Biochemist: How can a nanobody grip a surface where oily side chains, charges and backbone groups sit together, when burying any polar group costs it its water? Our target is a CheW-like domain-containing protein from Halomonas.

Target: MATVALVAFEVGSTPYALDARFVHTMAHTPNVSRQIRANALLMAPAVGRLPSHWLTLKDAHGAWQLGVAGNVHLTTLAATQLHPLPPLLKARTHPALCGIGWREDQTPCLLLDGAKLAYPEALTWLSSSDLTAEP

Starting nanobody: QVQLQESGGGLVQAGGSLRLSCAASGNTFSIGKMGWYRQAPGKEREFVAGISRVGTYYADSVKGRFTISRDNAKNTVYLQMNSLKPEDTAVYYCAARLRGSDDIYWGQGTQVTVSS

Backbone model:
Amino acid sequence: MATVALVAFEVGSTPYALDARFVHTMAHTPNVSRQIRANALLMAPAVGRLPSHWLTLKDAHGAWQLGVAGNVHLTTLAATQLHPLPPLLKARTHPALCGIGWREDQTPCLLLDGAKLAYPEALTWLSSSDLTAEP
Amino acid sequence: QVQLQESGGGLVQAGGSLRLSCAASGNTFSIGKMGWYRQAPGKEREFVAGISRVGTYYADSVKGRFTISRDNAKNTVYLQMNSLKPEDTAVYYCAARLRGSDDIYWGQGTQVTVSS
Repeated sequence: MATVALVAFEVGSTPYALDARFVHTMAHTPNVSRQIRANALLMAPAVGRLPSHWLTLKDAHGAWQLGVAGNVHLTTLAATQLHPLPPLLKARTHPALCGIGWREDQTPCLLLDGAKLAYPEALTWLSSSDLTAEP
Repeated sequence: QVQLQESGGGLVQAGGSLRLSCAASGNTFSIGKMGWYRQAPGKEREFVAGISRVGTYYADSVKGRFTISRDNAKNTVYLQMNSLKPEDTAVYYCAARLRGSDDIYWGQGTQVTVSS
């Protein structure tokens, strides 16, 4: 039975998973400027907690880091547990969202295609954390 | 914590106008930046307009047609959209950032559809 290793994490109460091969490192503190919290990337509600882990990913412009709060763990799903995302959900979700992972007696998780995850340059104005220069 | 609620989306003919509203509630005193983003199916999120204490900001594609404004008494930000084009069709999201926080708060989104 073919299986896939996933890095699983929650954003708010929603479980997500990403193929572990796309996560190059994990750390408790970020070390690159191209960093963003998972709730901002995925347009999920803010939870008011500092990220406990920073996942290092790569895109066409190099390394970037995704901050996740709460538990981050490795898990394995069989290929038969992976299902495509219904097309209607694509209208309101991140383009990297590619499927649903069914887990026996558990909440399904949302699958992210690591090849489509990139640092979201469009959010730079809003994400400028230190702009405190007020008139 | 802050909650954002959008309203005012809908179906409109090309050349028409809509006004979107984003009402903030909760710890609104600390809001430093608010803005609008939009996402068409299969496309990445795009900045539309933003407002801060320093001023207002617009994407080039909407400059001159859209106006962002704020009613501080109501903790509400507005996006007046004039001269709408079919390419403005998207889900529009309100976003806010608190002073001294890295977190971004999002609304649920409101659909804008511009028919030709």

Numbering runs sequentially along each chain, without an antibody scheme.

Structural biologist: All structures and binding outcomes here are predictions, with no measured affinities behind them. Each variant is compared with its parent, the best design so far. The starting nanobody has no reliable docking position, so its contacts are unknown.

Biochemist: Is K33L, in the binder's CDR1, likely to hurt the interaction?

Structural biologist: Yes, it likely hurts. Leucine gives up lysine's charge and hydrogen bonding, but the placement stays too uncertain to say which matters.

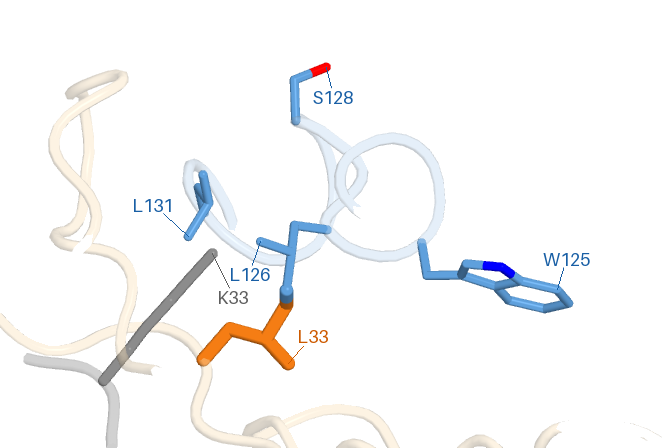
K33L near target W125, L126 and L131, with the old side chain gray, the new one orange and target residues blue. These views use one predicted model apiece and draw its polar contacts as dashes; some don't hold up in repeat predictions, and the text doesn't count them.

Biochemist: How would binding shift with R53Y in CDR2?

Structural biologist: It would likely weaken. An aromatic ring replaces a flexible cation without finding any dependable partner.

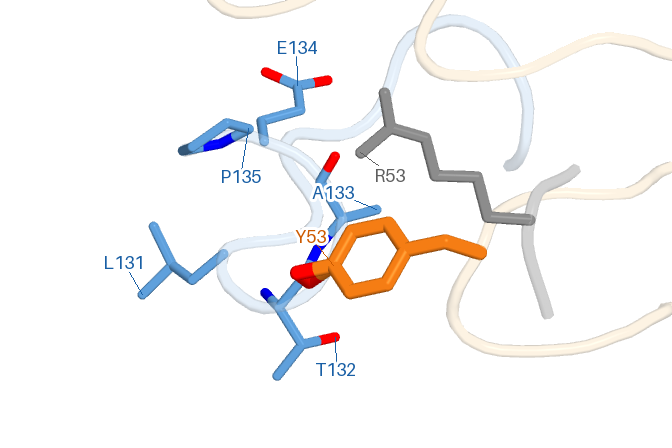
R53Y with target residues L131 through P135.

Biochemist: Is I104N, in CDR3, a stronger binder than the parent?

Structural biologist: No, it is predicted to be weaker. Asparagine costs more to bury than isoleucine, though no trustworthy pose supports that explanation.

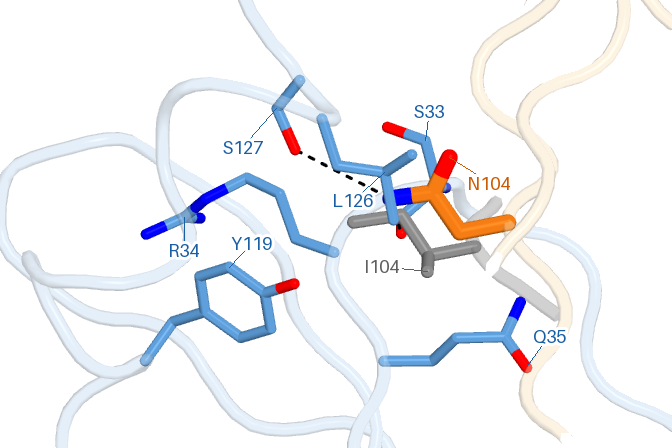
I104N near target Q35, Y119 and L126, with the old binder overlaid on the new pose.

Biochemist: Weaker or stronger: D102Q/I104L, both in CDR3?

Structural biologist: Weaker, by prediction. One mutation removes a charge and the other moves a branch point; their effects cannot be separated.

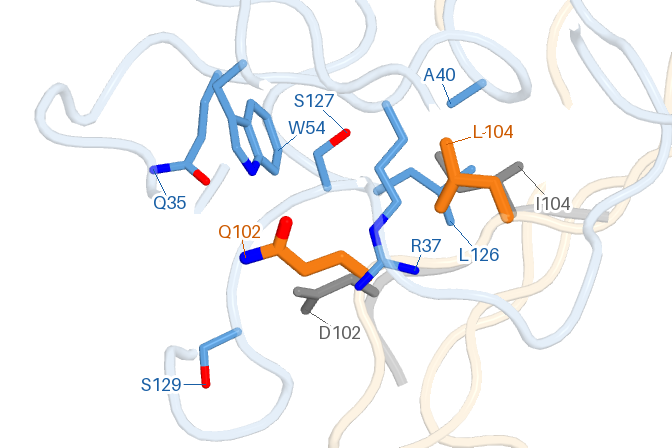
D102Q/I104L near target R37, A40, L126 and S127.

Biochemist: Would D103F, in the same loop, hurt?

Structural biologist: Yes, probably. Trading a carboxylate for a large hydrophobic ring leaves the docking unresolved.

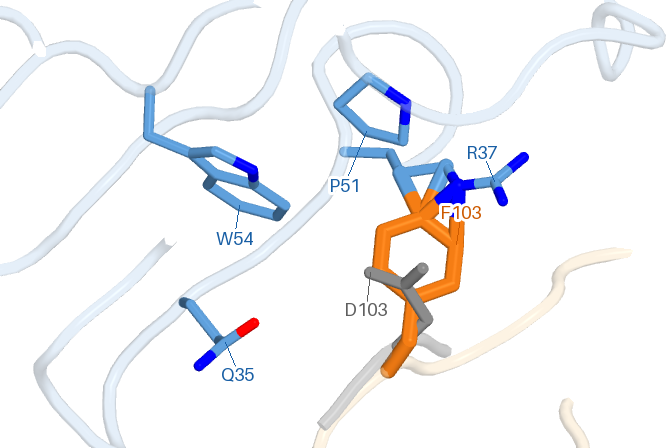
D103F near target Q35, R37 and W54, with the old binder overlaid on the new pose.

Biochemist: What would G50D/D103S do, adding an acid to CDR2 and removing one from CDR3?

Structural biologist: Binding would likely weaken. Net charge is unchanged, so its location may matter, but either mutation could be responsible.

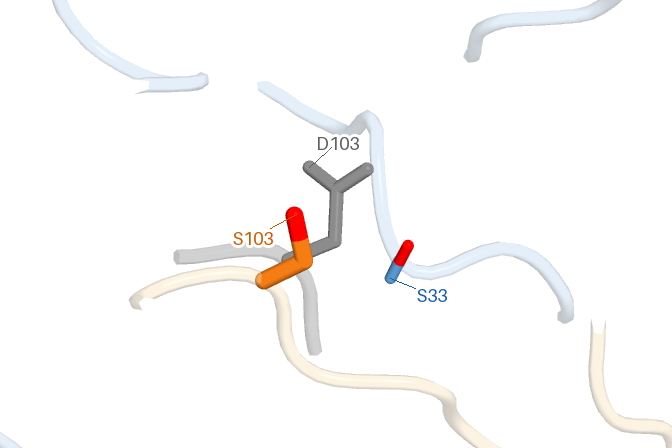
D103S near target S33, with the old binder overlaid on the new pose.

Biochemist: Does G50W bind more strongly than the parent?

Structural biologist: No, the prediction is weaker. Tryptophan needs far more room than glycine, though there is no credible complex in which to look for crowding.

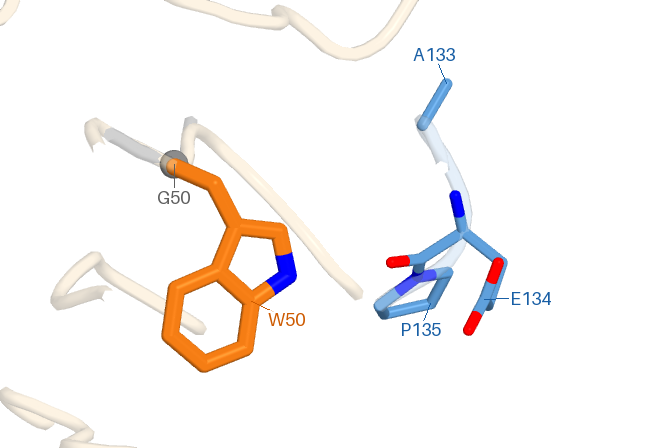
G50W near target A133, E134 and P135, with the old binder overlaid on the new pose.

Biochemist: Weaker or stronger with K33A in CDR1?

Structural biologist: Predicted weaker, still without a settled placement. Both alanine and leucine fall short here, suggesting that lysine's reach or amino group is useful.

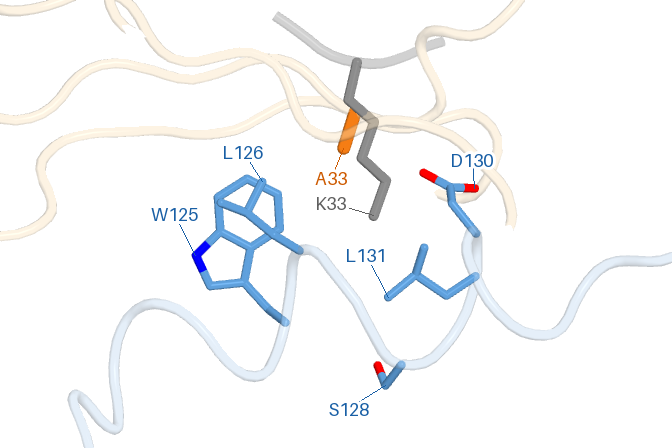
K33A near target W125, L126, S128 and D130.

Biochemist: Is D102T, in CDR3, likely to do harm?

Structural biologist: Yes, it likely does. Threonine stays polar but loses the negative charge, and no definite contacts explain the result.

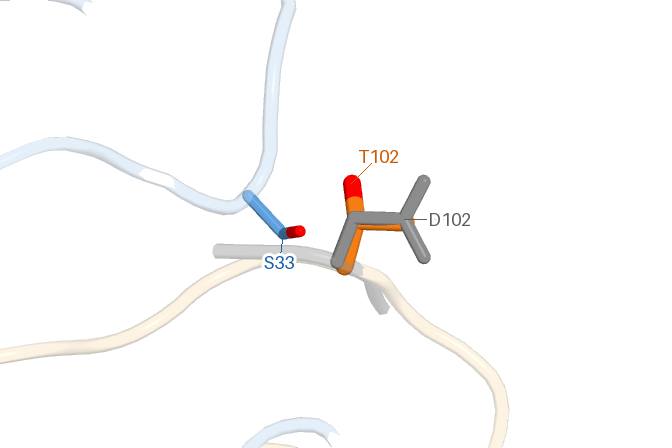
D102T near target S33, with the old binder overlaid on the new pose.

Biochemist: How would binding respond to G50I in CDR2?

Structural biologist: It would probably weaken, with the docking still uncertain. Acidic, aromatic and aliphatic replacements have all appeared in poorer variants, so this position may need glycine's small size or flexibility.

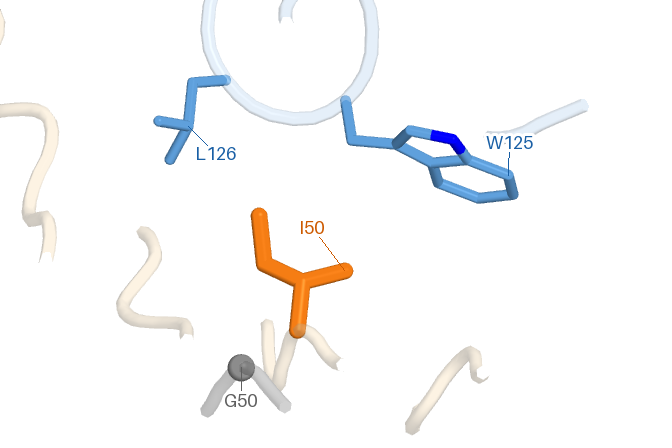
G50I near target W125 and L126.

Biochemist: Is A95I, at the base of CDR3, stronger than the parent?

Structural biologist: No, it is expected to be weaker. Added bulk could disturb the loop's footing, but that is conjecture without a reliable pose.

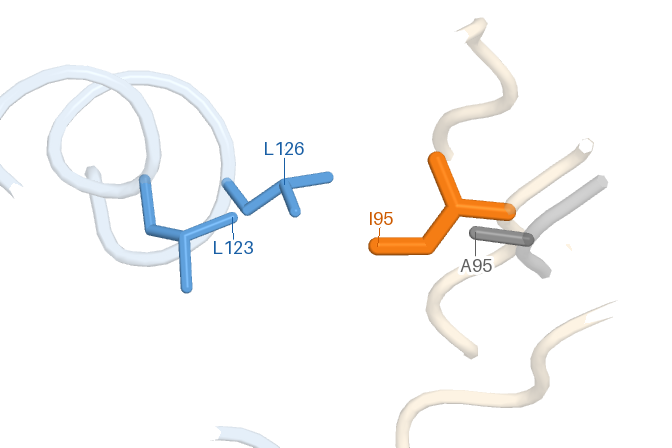
A95I near target L123 and L126.

Biochemist: Weaker or stronger with G32V in CDR1?

Structural biologist: Much stronger in the prediction, and it becomes the parent. The nanobody now has a defined placement, with V32 grazing target L131. So light a contact hardly explains the gain; valine may also restrict the loop to a shape that suits binding.

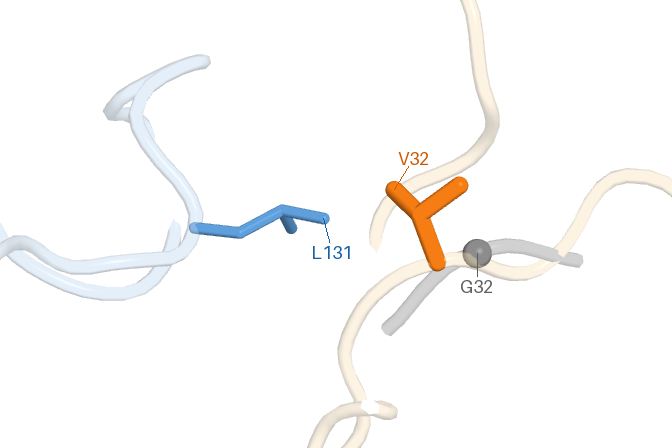
G32V beside target L131.

Biochemist: G35 in CDR1 and G100 in CDR3 make no lasting target contact. Would G35A/G100S hurt?

Structural biologist: No, it is predicted to help, and both mutations carry forward. A35 brushes target W125 and L126, while S100 finds no steady partner. Binder Y37 now packs against target A122 and hydrogen-bonds to its backbone. The backbone of binder I104 gains a hydrogen bond to target N39, although binder D103 loses contact with target A46. Replacing the glycines may seat the binder better, but neither mutation can take sole credit.

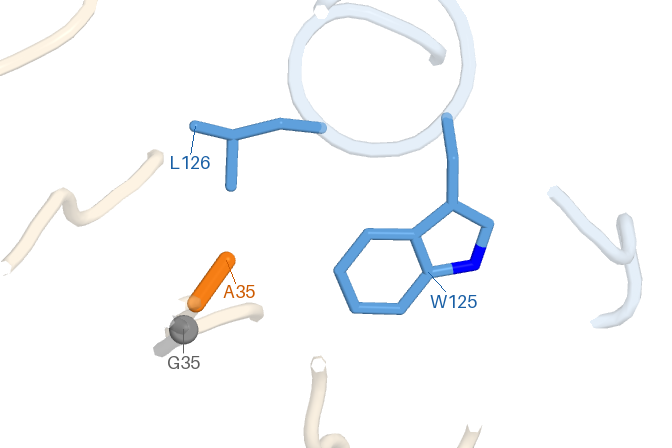
G35A near target W125 and L126.

Biochemist: R97 in CDR3 lies against target L126 through S129 and hydrogen-bonds to the backbones of S127 and S128. How would R97G shift binding?

Structural biologist: It would probably strengthen, so this is the new parent. G97 only skims L126, but binder D102 gains contacts with target R37 and S127. Removing the arginine may let CDR3 settle closer, which would outweigh the lost hydrogen bonds.

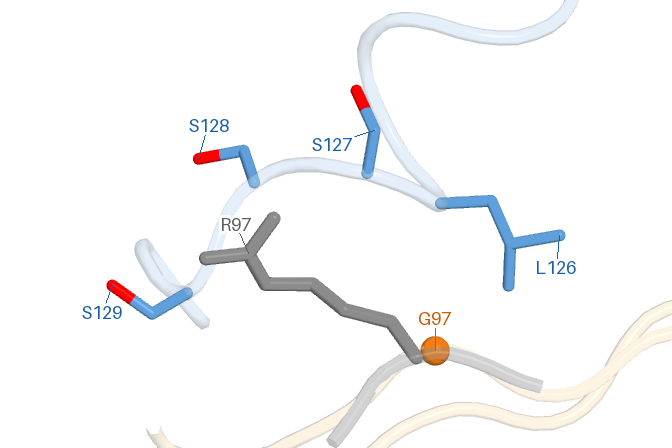
R97G beside target L126 through S129.

Biochemist: V54 in CDR2 rests on target L131. Is V54L a stronger binder than the parent?

Structural biologist: No, they are predicted to be about equivalent, so the parent stays. Leucine keeps L131 and also reaches target T132, but binder D103 and I104 lose their hydrogen bonds to target N39. The gain and losses may cancel.

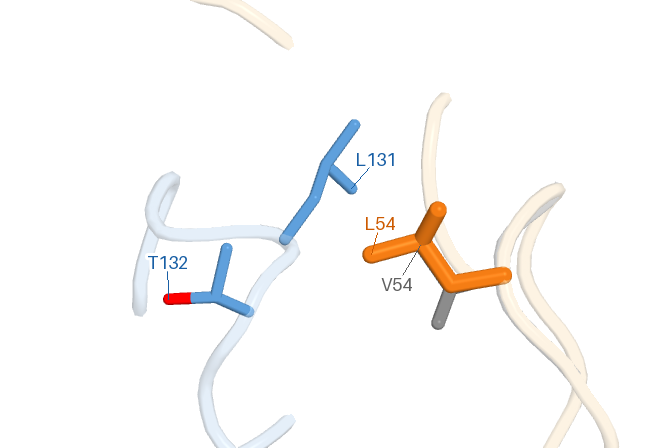
V54L beside target L131 and T132.

Biochemist: Binder V32 now packs against target L131, and G97 just reaches target L126. Weaker or stronger with V32A/G97Q?

Structural biologist: Predicted weaker, so neither is kept. A32 only grazes L131, while Q97 presses on L126 and hydrogen-bonds to the backbone of target S128. Binder Q39 loses its hydrogen bond to target T93, binder R45 leaves target L123, and binder D102 leaves target S127. That last contact was also absent with R97, hinting that long side chains here displace the loop. The smaller residue at 32 could equally be responsible.

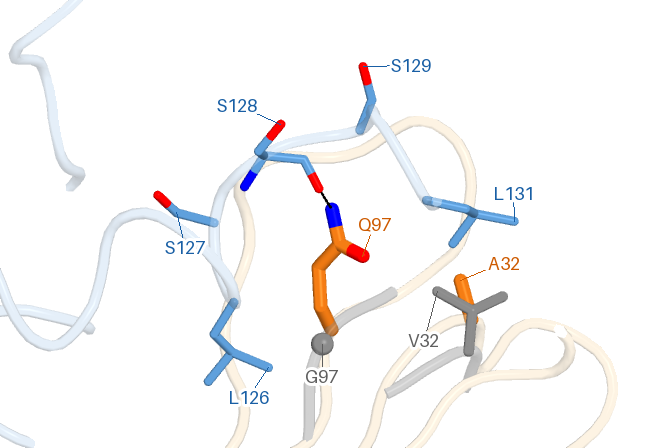
V32A/G97Q with target L126 through S129 and L131.

Biochemist: In CDR3, D103 forms a salt bridge with target R37, hydrogen-bonds to N39 and touches A46. I104 nestles against target A40, L123, L126 and S127, with its backbone bonded to N39. Is D103S/I104V likely to hurt?

Structural biologist: Yes, the predicted loss is large, and the parent stays. S103 scarcely reaches R37, losing the salt bridge and its other contacts. V104 keeps A40, L126 and S127 but loses L123 and the N39 bond. Binder D102 also leaves S127. Removing a charge and shortening a hydrophobic side chain together probably loosens the loop, though their shares are unknown.

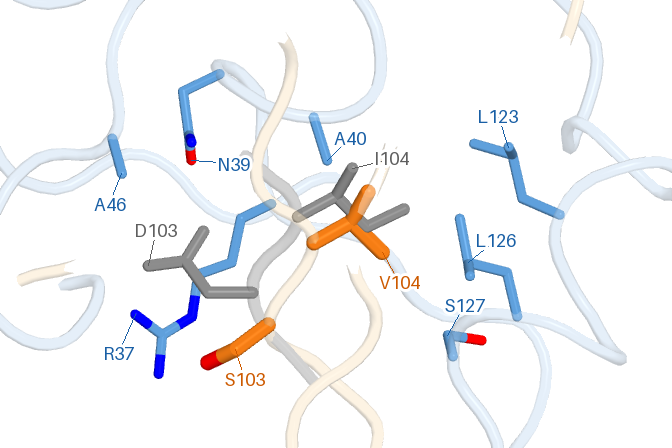
D103S/I104V with target R37, N39, A40, L123 and L126.

Biochemist: Which design is best overall?

Structural biologist: G32V/G35A/R97G/G100S, which has a confidently modelled interface and is predicted to bind far better than the start.

Final nanobody: QVQLQESGGGLVQAGGSLRLSCAASGNTFSIVKMAWYRQAPGKEREFVAGISRVGTYYADSVKGRFTISRDNAKNTVYLQMNSLKPEDTAVYYCAAGLRSSDDIYWGQGTQVTVSS

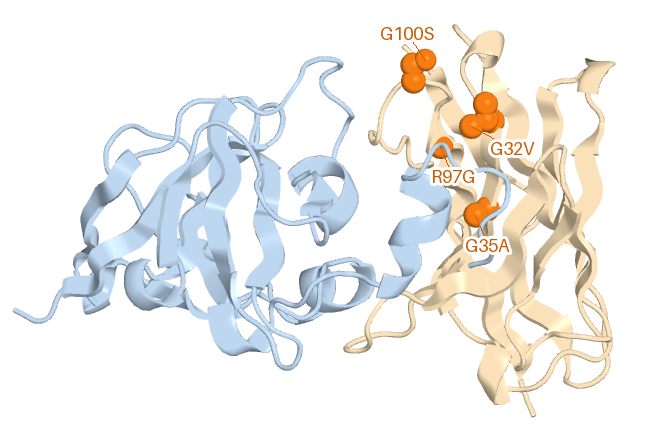
The final complex, with the target pale blue, the binder pale orange and side chains that differ from the start as orange spheres.

Biochemist: What does this target want from a binder?

Structural biologist: The predictions favor hydrophobic cover over the target helix carrying L123, W125 and L126, supplied by binder A35, I104 and framework residues Y37, F47 and W106. Binder V32, R53 and V54 gather around target L131. Target R37 calls for acidic partners, here D102 and D103, with D103 and the I104 backbone also bonding to target N39.

Target backbone groups want hydrogen-bond donors. Binder K33 reaches W125, S128 and D130, while binder Y37, Q39, R45 and W106 serve A122, T93, A40 and L41.

The predictions also favor valine at binder position 32, glycine at 97, and A35 and S100 as a pair. They discourage stripping the CDR3 acids, replacing K33 or I104, and adding bulk at 50 or 95, although much of that evidence comes from uncertain poses or paired mutations. Avoid judging a side chain by its own contacts alone, since its effect on its neighbors may matter more.